Engineer: The target is the N-terminal domain of Dictyostelium discoideum VPS28: KSQNSFQNIKEVKLFNNNIEREMYENLAELYSIIKVTEHLEKAYIRDDVSPKDYTTACSKLIAQFKSSQTLLKDQVSNVGQFMKDYDLNCKAAFDRLVIKGFPSTLEH

The starting nanobody, numbered sequentially, is: EVQLVESGGGLVKPGGSLRLSCAASGFDISKNFMFWFRQAPGKEREFVSAILSSSSTEYADSVKGRFTISRDNAKNSLYLQMNSLRAEDTAVYYCVTLALASSNAGLYWGQGTLVTVSS

Here is the predicted structure of the unmutated complex.
Amino acid sequence: KSQNSFQNIKEVKLFNNNIEREMYENLAELYSIIKVTEHLEKAYIRDDVSPKDYTTACSKLIAQFKSSQTLLKDQVSNVGQFMKDYDLNCKAAFDRLVIKGFPSTLEH
Amino acid sequence: EVQLVESGGGLVKPGGSLRLSCAASGFDISKNFMFWFRQAPGKEREFVSAILSSSSTEYADSVKGRFTISRDNAKNSLYLQMNSLRAEDTAVYYCVTLALASSNAGLYWGQGTLVTVSS
Repeated sequence: KSQNSFQNIKEVKLFNNNIEREMYENLAELYSIIKVTEHLEKAYIRDDVSPKDYTTACSKLIAQFKSSQTLLKDQVSNVGQFMKDYDLNCKAAFDRLVIKGFPSTLEH
Repeated sequence: EVQLVESGGGLVKPGGSLRLSCAASGFDISKNFMFWFRQAPGKEREFVSAILSSSSTEYADSVKGRFTISRDNAKNSLYLQMNSLRAEDTAVYYCVTLALASSNAGLYWGQGTLVTVSS
């Protein structure tokens, strides 16, 4: 950092801009995965989606959630706190994604 | 393949109206969950509205009474009617589907359309 201040300034600026943009996009994806999962869970409870379609969609959302957590491991250590910070009142999604980790149709 | 193409964004004065369109291909919007999300510069992505396969609709509190989601199954298109627009509605608006069919299941996004609300 102090070795080449001109080069370090350029690299820090580029990394900060790219890192911030990528982080922002990853946070936005986590937000949307949680919100969409909440809609799917409620639809399943209301019989607005078949068990087969629910299982397929839910499994995909869980996989996307796990990928999103990996990308955000340094920024989001607690998904529950993330949800509070972003005003995500998504209790069904939290249970599905964070507690259970698999579709409700695969429970005993 | 799933494709979503938004249109209808633009510059509008506060209090004005815009109608966003989303042309869907590769799947049947009537059998899937459809969403509008938005993202203002430097802010988090935000849920705006949903229309489910059952035709049930949901809205974020910030847009209730001003925005209306709808779809035209014959045209395989999703719409968002935005009335009484405010400066805080300025954002890129995304058409989003949670595709339910096993061959295409998953969350898919359009490229977005910019709405700017400014005097």

Analyst: None of these binders has been made or assayed; structures and binding effects alike are predictions.

Engineer: In the binder's CDR3, A105 rests against target T56. What does A105V do?

Analyst: It is predicted to be slightly deleterious, so the start remains the incumbent. Valine also reaches target A57 and K60, but binder L100 loses target D53, which may offset the gain.

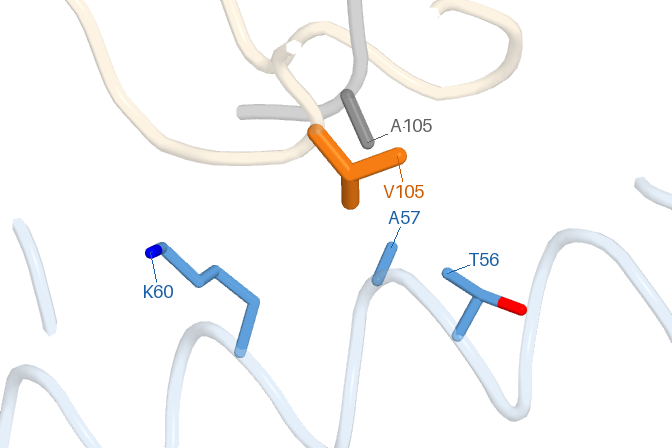
A105V beside target T56, A57 and K60, with the old side chain gray, the new one orange and the target blue. In every panel, a dashed line is a polar contact in that particular model; the text goes by what most predictions agree on, which may be fewer bonds.

Engineer: What about S55G in CDR2 with A99I and L107I in CDR3? S55 has no stable contact, A99 grazes target A57, and L107 meets target V36.

Analyst: This design is predicted to bind far better and becomes the incumbent. I107 nestles against target S32, I33, V36 and L61, and its backbone hydrogen-bonds to Q64. G55 and I99 add no contacts. Isoleucine's branching may suit this largely hydrophobic helical patch, though no substitution is isolated.

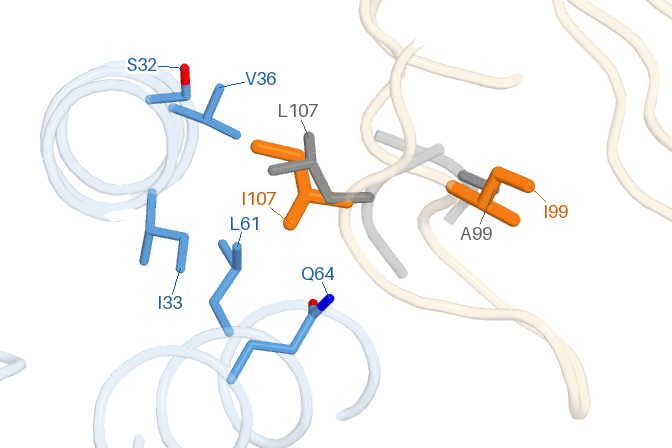
L107I and A99I with target S32, I33, V36, L61 and Q64.

Engineer: F33 in CDR1 covers target L40 and A43. How does F33E fare?

Analyst: It is expected to hurt greatly and is dropped. The binder can no longer be placed reliably, probably because burying a carboxylate against nonpolar side chains is costly.

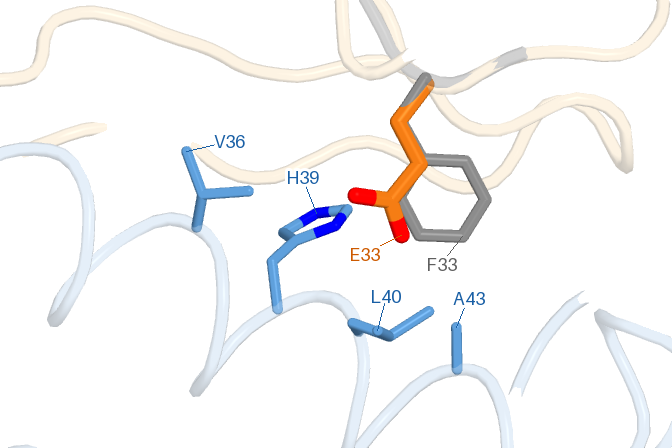
F33E with target V36, H39, L40 and A43.

Engineer: And E58D with A101P? In CDR2, E58 hydrogen-bonds to target H39; in CDR3, A101 brushes target D53 and T56.

Analyst: The pair is predicted to be very damaging, so the incumbent stays. D58 keeps the bond and P101 still brushes D53, but binder L100 loses target V49 and binder I107 loses target S32. Proline's constrained backbone may distort CDR3.

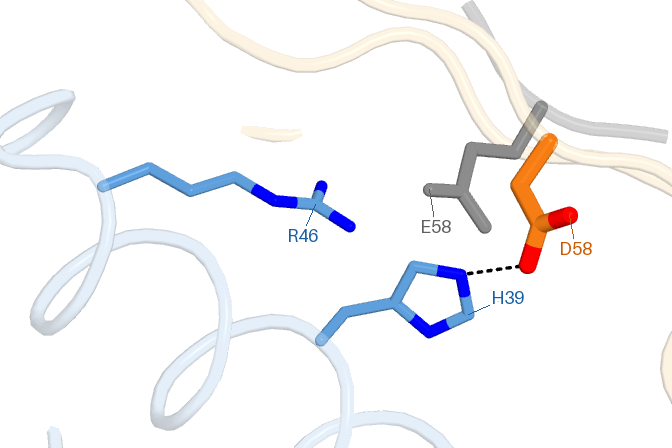
E58D with target H39 and R46.

Engineer: Suppose F33V, S56E, I99L and I107R come together. F33 and I107 occupy their hydrophobic patches, while S56 in CDR2 skims target D48 and I99 skims target A57.

Analyst: Predicted binding is far worse, and none is kept. No dependable arrangement emerges. Arginine's charge beside target I33, V36 and L61 is one plausible cause among four changes.

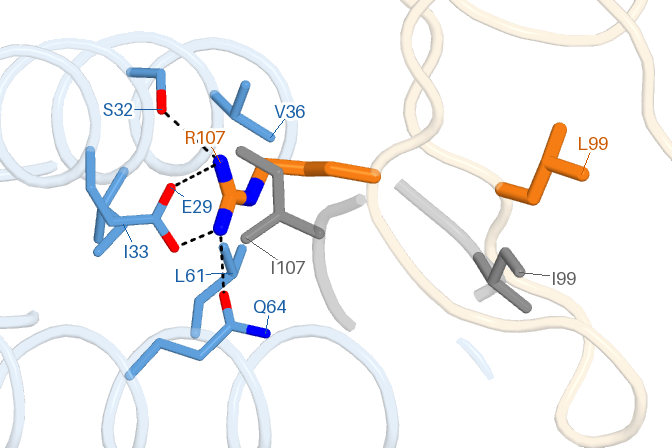
I107R and I99L with target S32, I33, V36 and L61.

Engineer: What of L100F with I107Y? I107 sits as before, and CDR3's L100 touches target V49 and D53, with a backbone hydrogen bond to A57.

Analyst: The incumbent holds, as this is predicted to be strongly deleterious. F100 adds packing against target L40 and A57, while Y107 keeps isoleucine's partners and hydrogen-bonds to target S32. These contacts do not explain the loss; the rings may be too bulky.

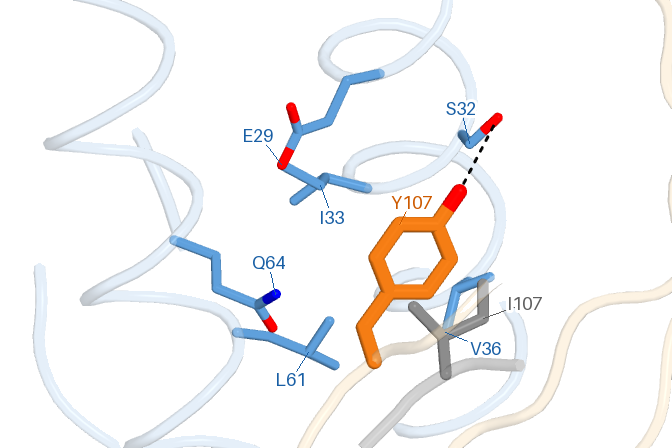
I107Y with target S32, I33, V36, L61 and Q64.

Engineer: How about E58S, L100M and A105W? E58 bonds to target H39, L100 lies against target V49 and D53, and A105 just reaches target T56 and K60.

Analyst: Together they are expected to hurt badly and are discarded. There is no trustworthy bound model to inspect. Tryptophan might crowd the target helix, or serine might fall short of H39.

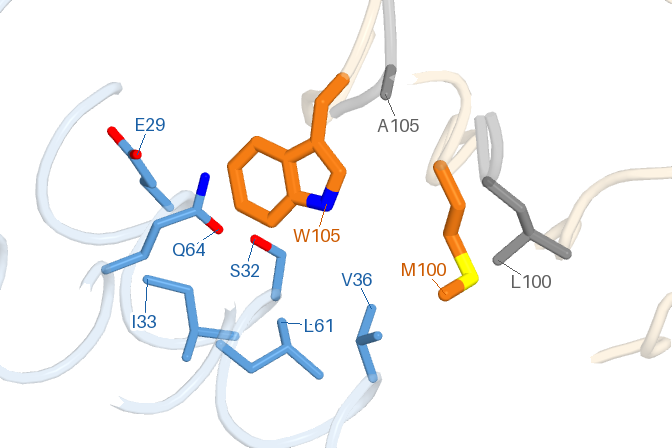
A105W and L100M, with the old binder laid onto the new pose, and target S32, I33, V36 and L61.

Engineer: Take N104L with A105V. CDR3's N104 has no consistent partner, and A105 lightly touches target T56 and K60.

Analyst: The prediction is that it probably binds worse, so neither is adopted. L104 finds no partner either. V105 meets target T56, A57 and K60, but binder L98 and L100 lose target A57 and V49 respectively, suggesting a trade within the loop.

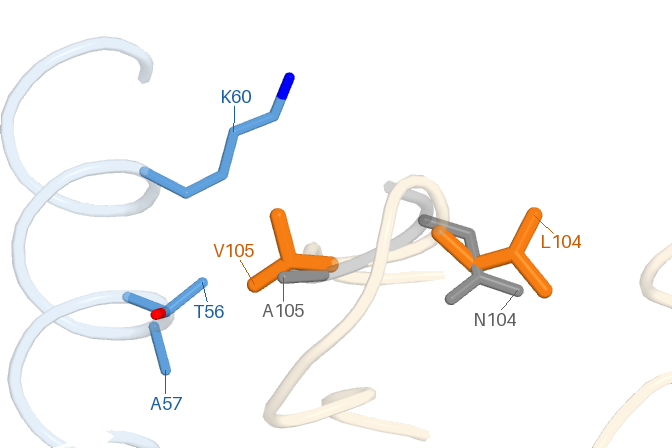
A105V and N104L with target T56, A57 and K60.

Engineer: What does E58D do alone, given E58's hydrogen bond to target H39?

Analyst: It is predicted to be slightly beneficial and joins the incumbent. The bond persists, and the shorter side chain may sacrifice less flexibility to form it. This points to A101P, alone or in combination, as the earlier pair's problem.

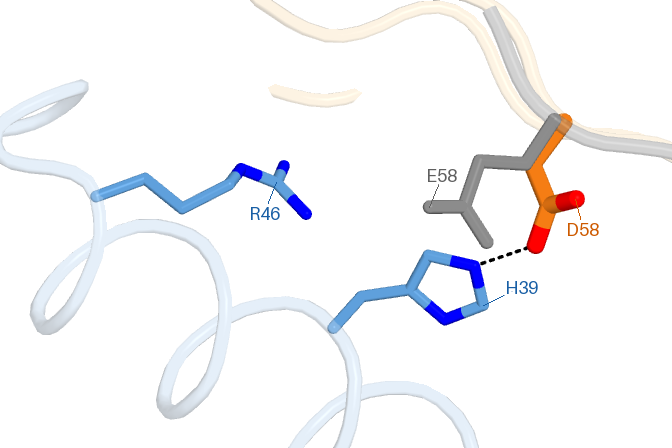
E58D beside target H39 and R46.

Engineer: S54 in CDR2 grazes target D48. What happens with S54Y?

Analyst: That design is predicted to bind slightly worse, so serine stays. Tyrosine lies against target D48 and V49 and hydrogen-bonds to the D48 backbone, gains that leave the decline unexplained.

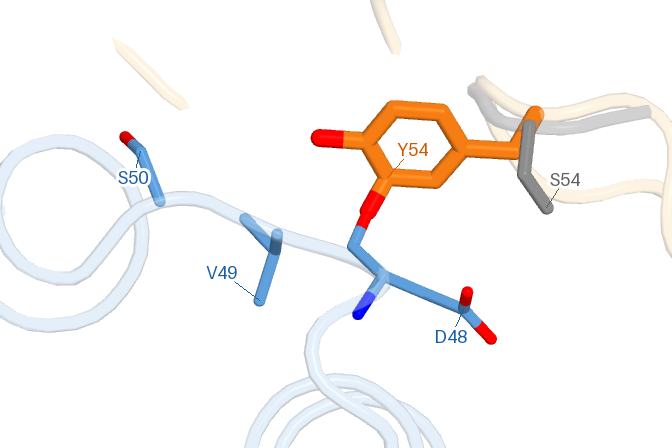
S54Y with target D48, V49 and S50.

Engineer: And F35L with I107R? CDR1's F35 contacts target V36 and H39, and I107 fills the patch around target I33, V36 and L61.

Analyst: The combination is predicted to be severely damaging and is set aside. No convincing complex forms in the model. Both designs containing R107 share that result, though losing the F35 ring could also matter.

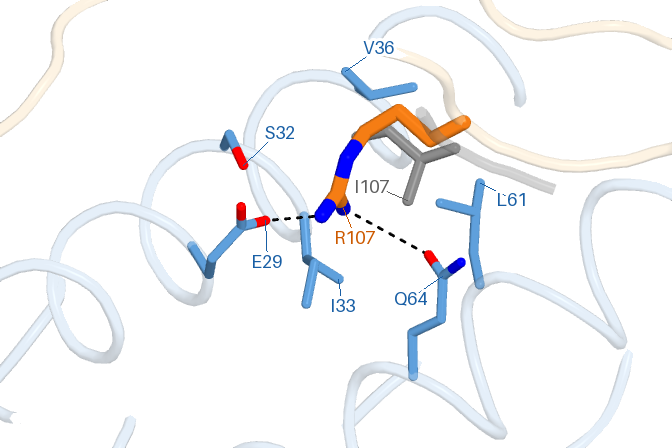
I107R with target S32, I33, V36 and L61.

Engineer: Consider F33I, L98V and I99L. F33 covers target L40 and A43, CDR3's L98 touches target V36, L40, A57 and L61, and I99 skims A57.

Analyst: Binding is predicted to be far worse, leaving the incumbent unchanged. The binder's placement becomes uncertain. Shrinking two side chains that share target L40 may hollow out the interface.

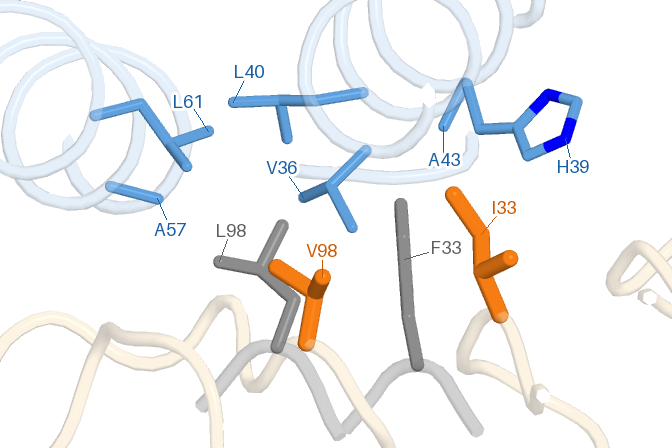
L98V and F33I with target V36, L40, A43, A57 and L61.

Engineer: What if F33I comes with S56Y instead? F33 has those same partners, and S56 only brushes target D48.

Analyst: This is predicted to be slightly advantageous, making it the incumbent. I33 retains target L40, and Y56 lies against target K42 and R46, whose long side chains can suit an aromatic ring. Neither earns separate credit, but I33 is evidently acceptable here, casting suspicion on L98V or I99L in the previous design.

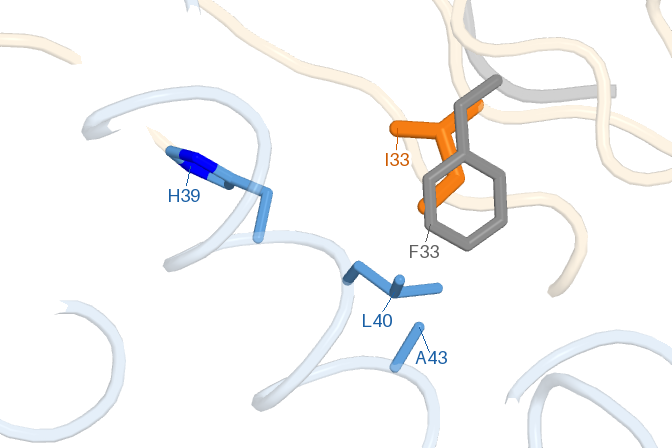
F33I with target H39, L40 and A43.

Engineer: How do M34N, L52S, S54K and S102I fare? CDR1's M34 has no lasting contact. In CDR2, L52 touches target A43 and D48, and S54 hydrogen-bonds to D48. CDR3's S102 grazes target T56.

Analyst: They are predicted to be about neutral and are not carried forward. S52 hydrogen-bonds to target D48, K54 bonds to D48 and the target's D47 backbone, and I102 meets T56. Binder D58 loses a salt bridge to target K42, so gains and losses may cancel.

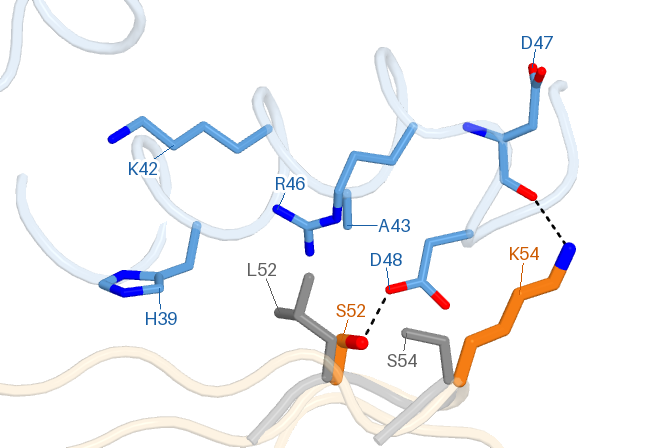
L52S and S54K with target K42, A43, D47 and D48.

Engineer: And L52S and S54K with S53P and A105V? L52 and S54 start as before, S53 hydrogen-bonds to the target's D48 backbone, and A105 skims target T56, A57 and K60.

Analyst: This set is expected to help slightly and becomes the incumbent. S52 and K54 make the same bonds again, P53 rests on target D48, and V105 sits more closely against T56, A57 and K60. Proline may steady CDR2, but its effect is not isolated, and valine's earlier results argue against crediting it alone.

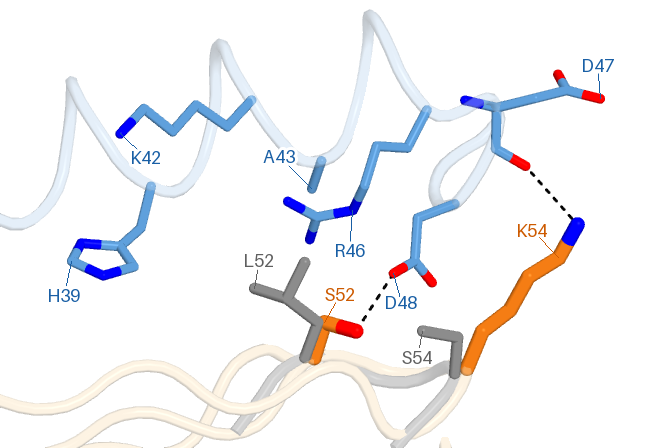
L52S and S54K with target A43, R46, D47 and D48.

Engineer: Which design is best overall?

Analyst: That one, which carries F33I, L52S, S53P, S54K, S55G, S56Y, E58D, A99I, A105V and L107I. It has a confidently modelled interface and is predicted to bind far better than the start: EVQLVESGGGLVKPGGSLRLSCAASGFDISKNIMFWFRQAPGKEREFVSAISPKGYTDYADSVKGRFTISRDNAKNSLYLQMNSLRAEDTAVYYCVTLILASSNVGIYWGQGTLVTVSS

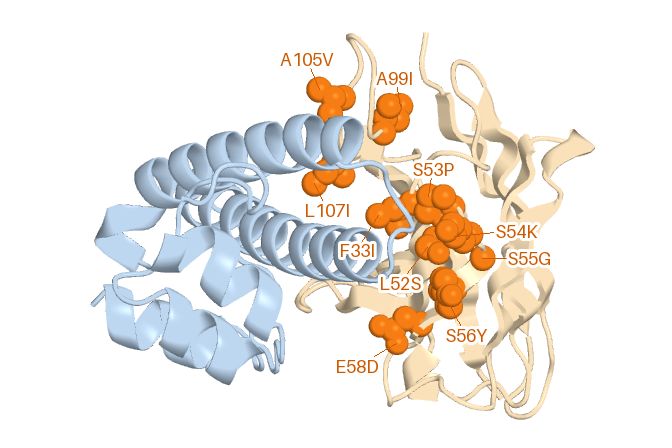
The final complex, with the target pale blue, the binder pale orange and side chains differing from the start as orange spheres.

Engineer: What does this target want from a binder?

Analyst: The predictions favor a closely fitted hydrophobic core over target I33, V36, L40 and L61. On the binder, that means isoleucine at 107, leucine at 98, phenylalanine at 35, and phenylalanine or isoleucine at 33, with L100 on target V49. The unchanged framework aromatics F37, F47 and W109 cover the target helix from Y31 to H39.

At the edge, smaller predicted gains come with binder D58 bonding to target H39, and with combinations placing binder Y56 on target R46 and CDR2 hydrogen bonds on the target's D47 and D48 loop.

The predictions disfavor glutamate at binder position 33 and, judging only from combinations, arginine at 107, aromatics at 100, 105 or 107, valine at 98 and proline at 101. Extra contacts alone do not ensure better predicted binding.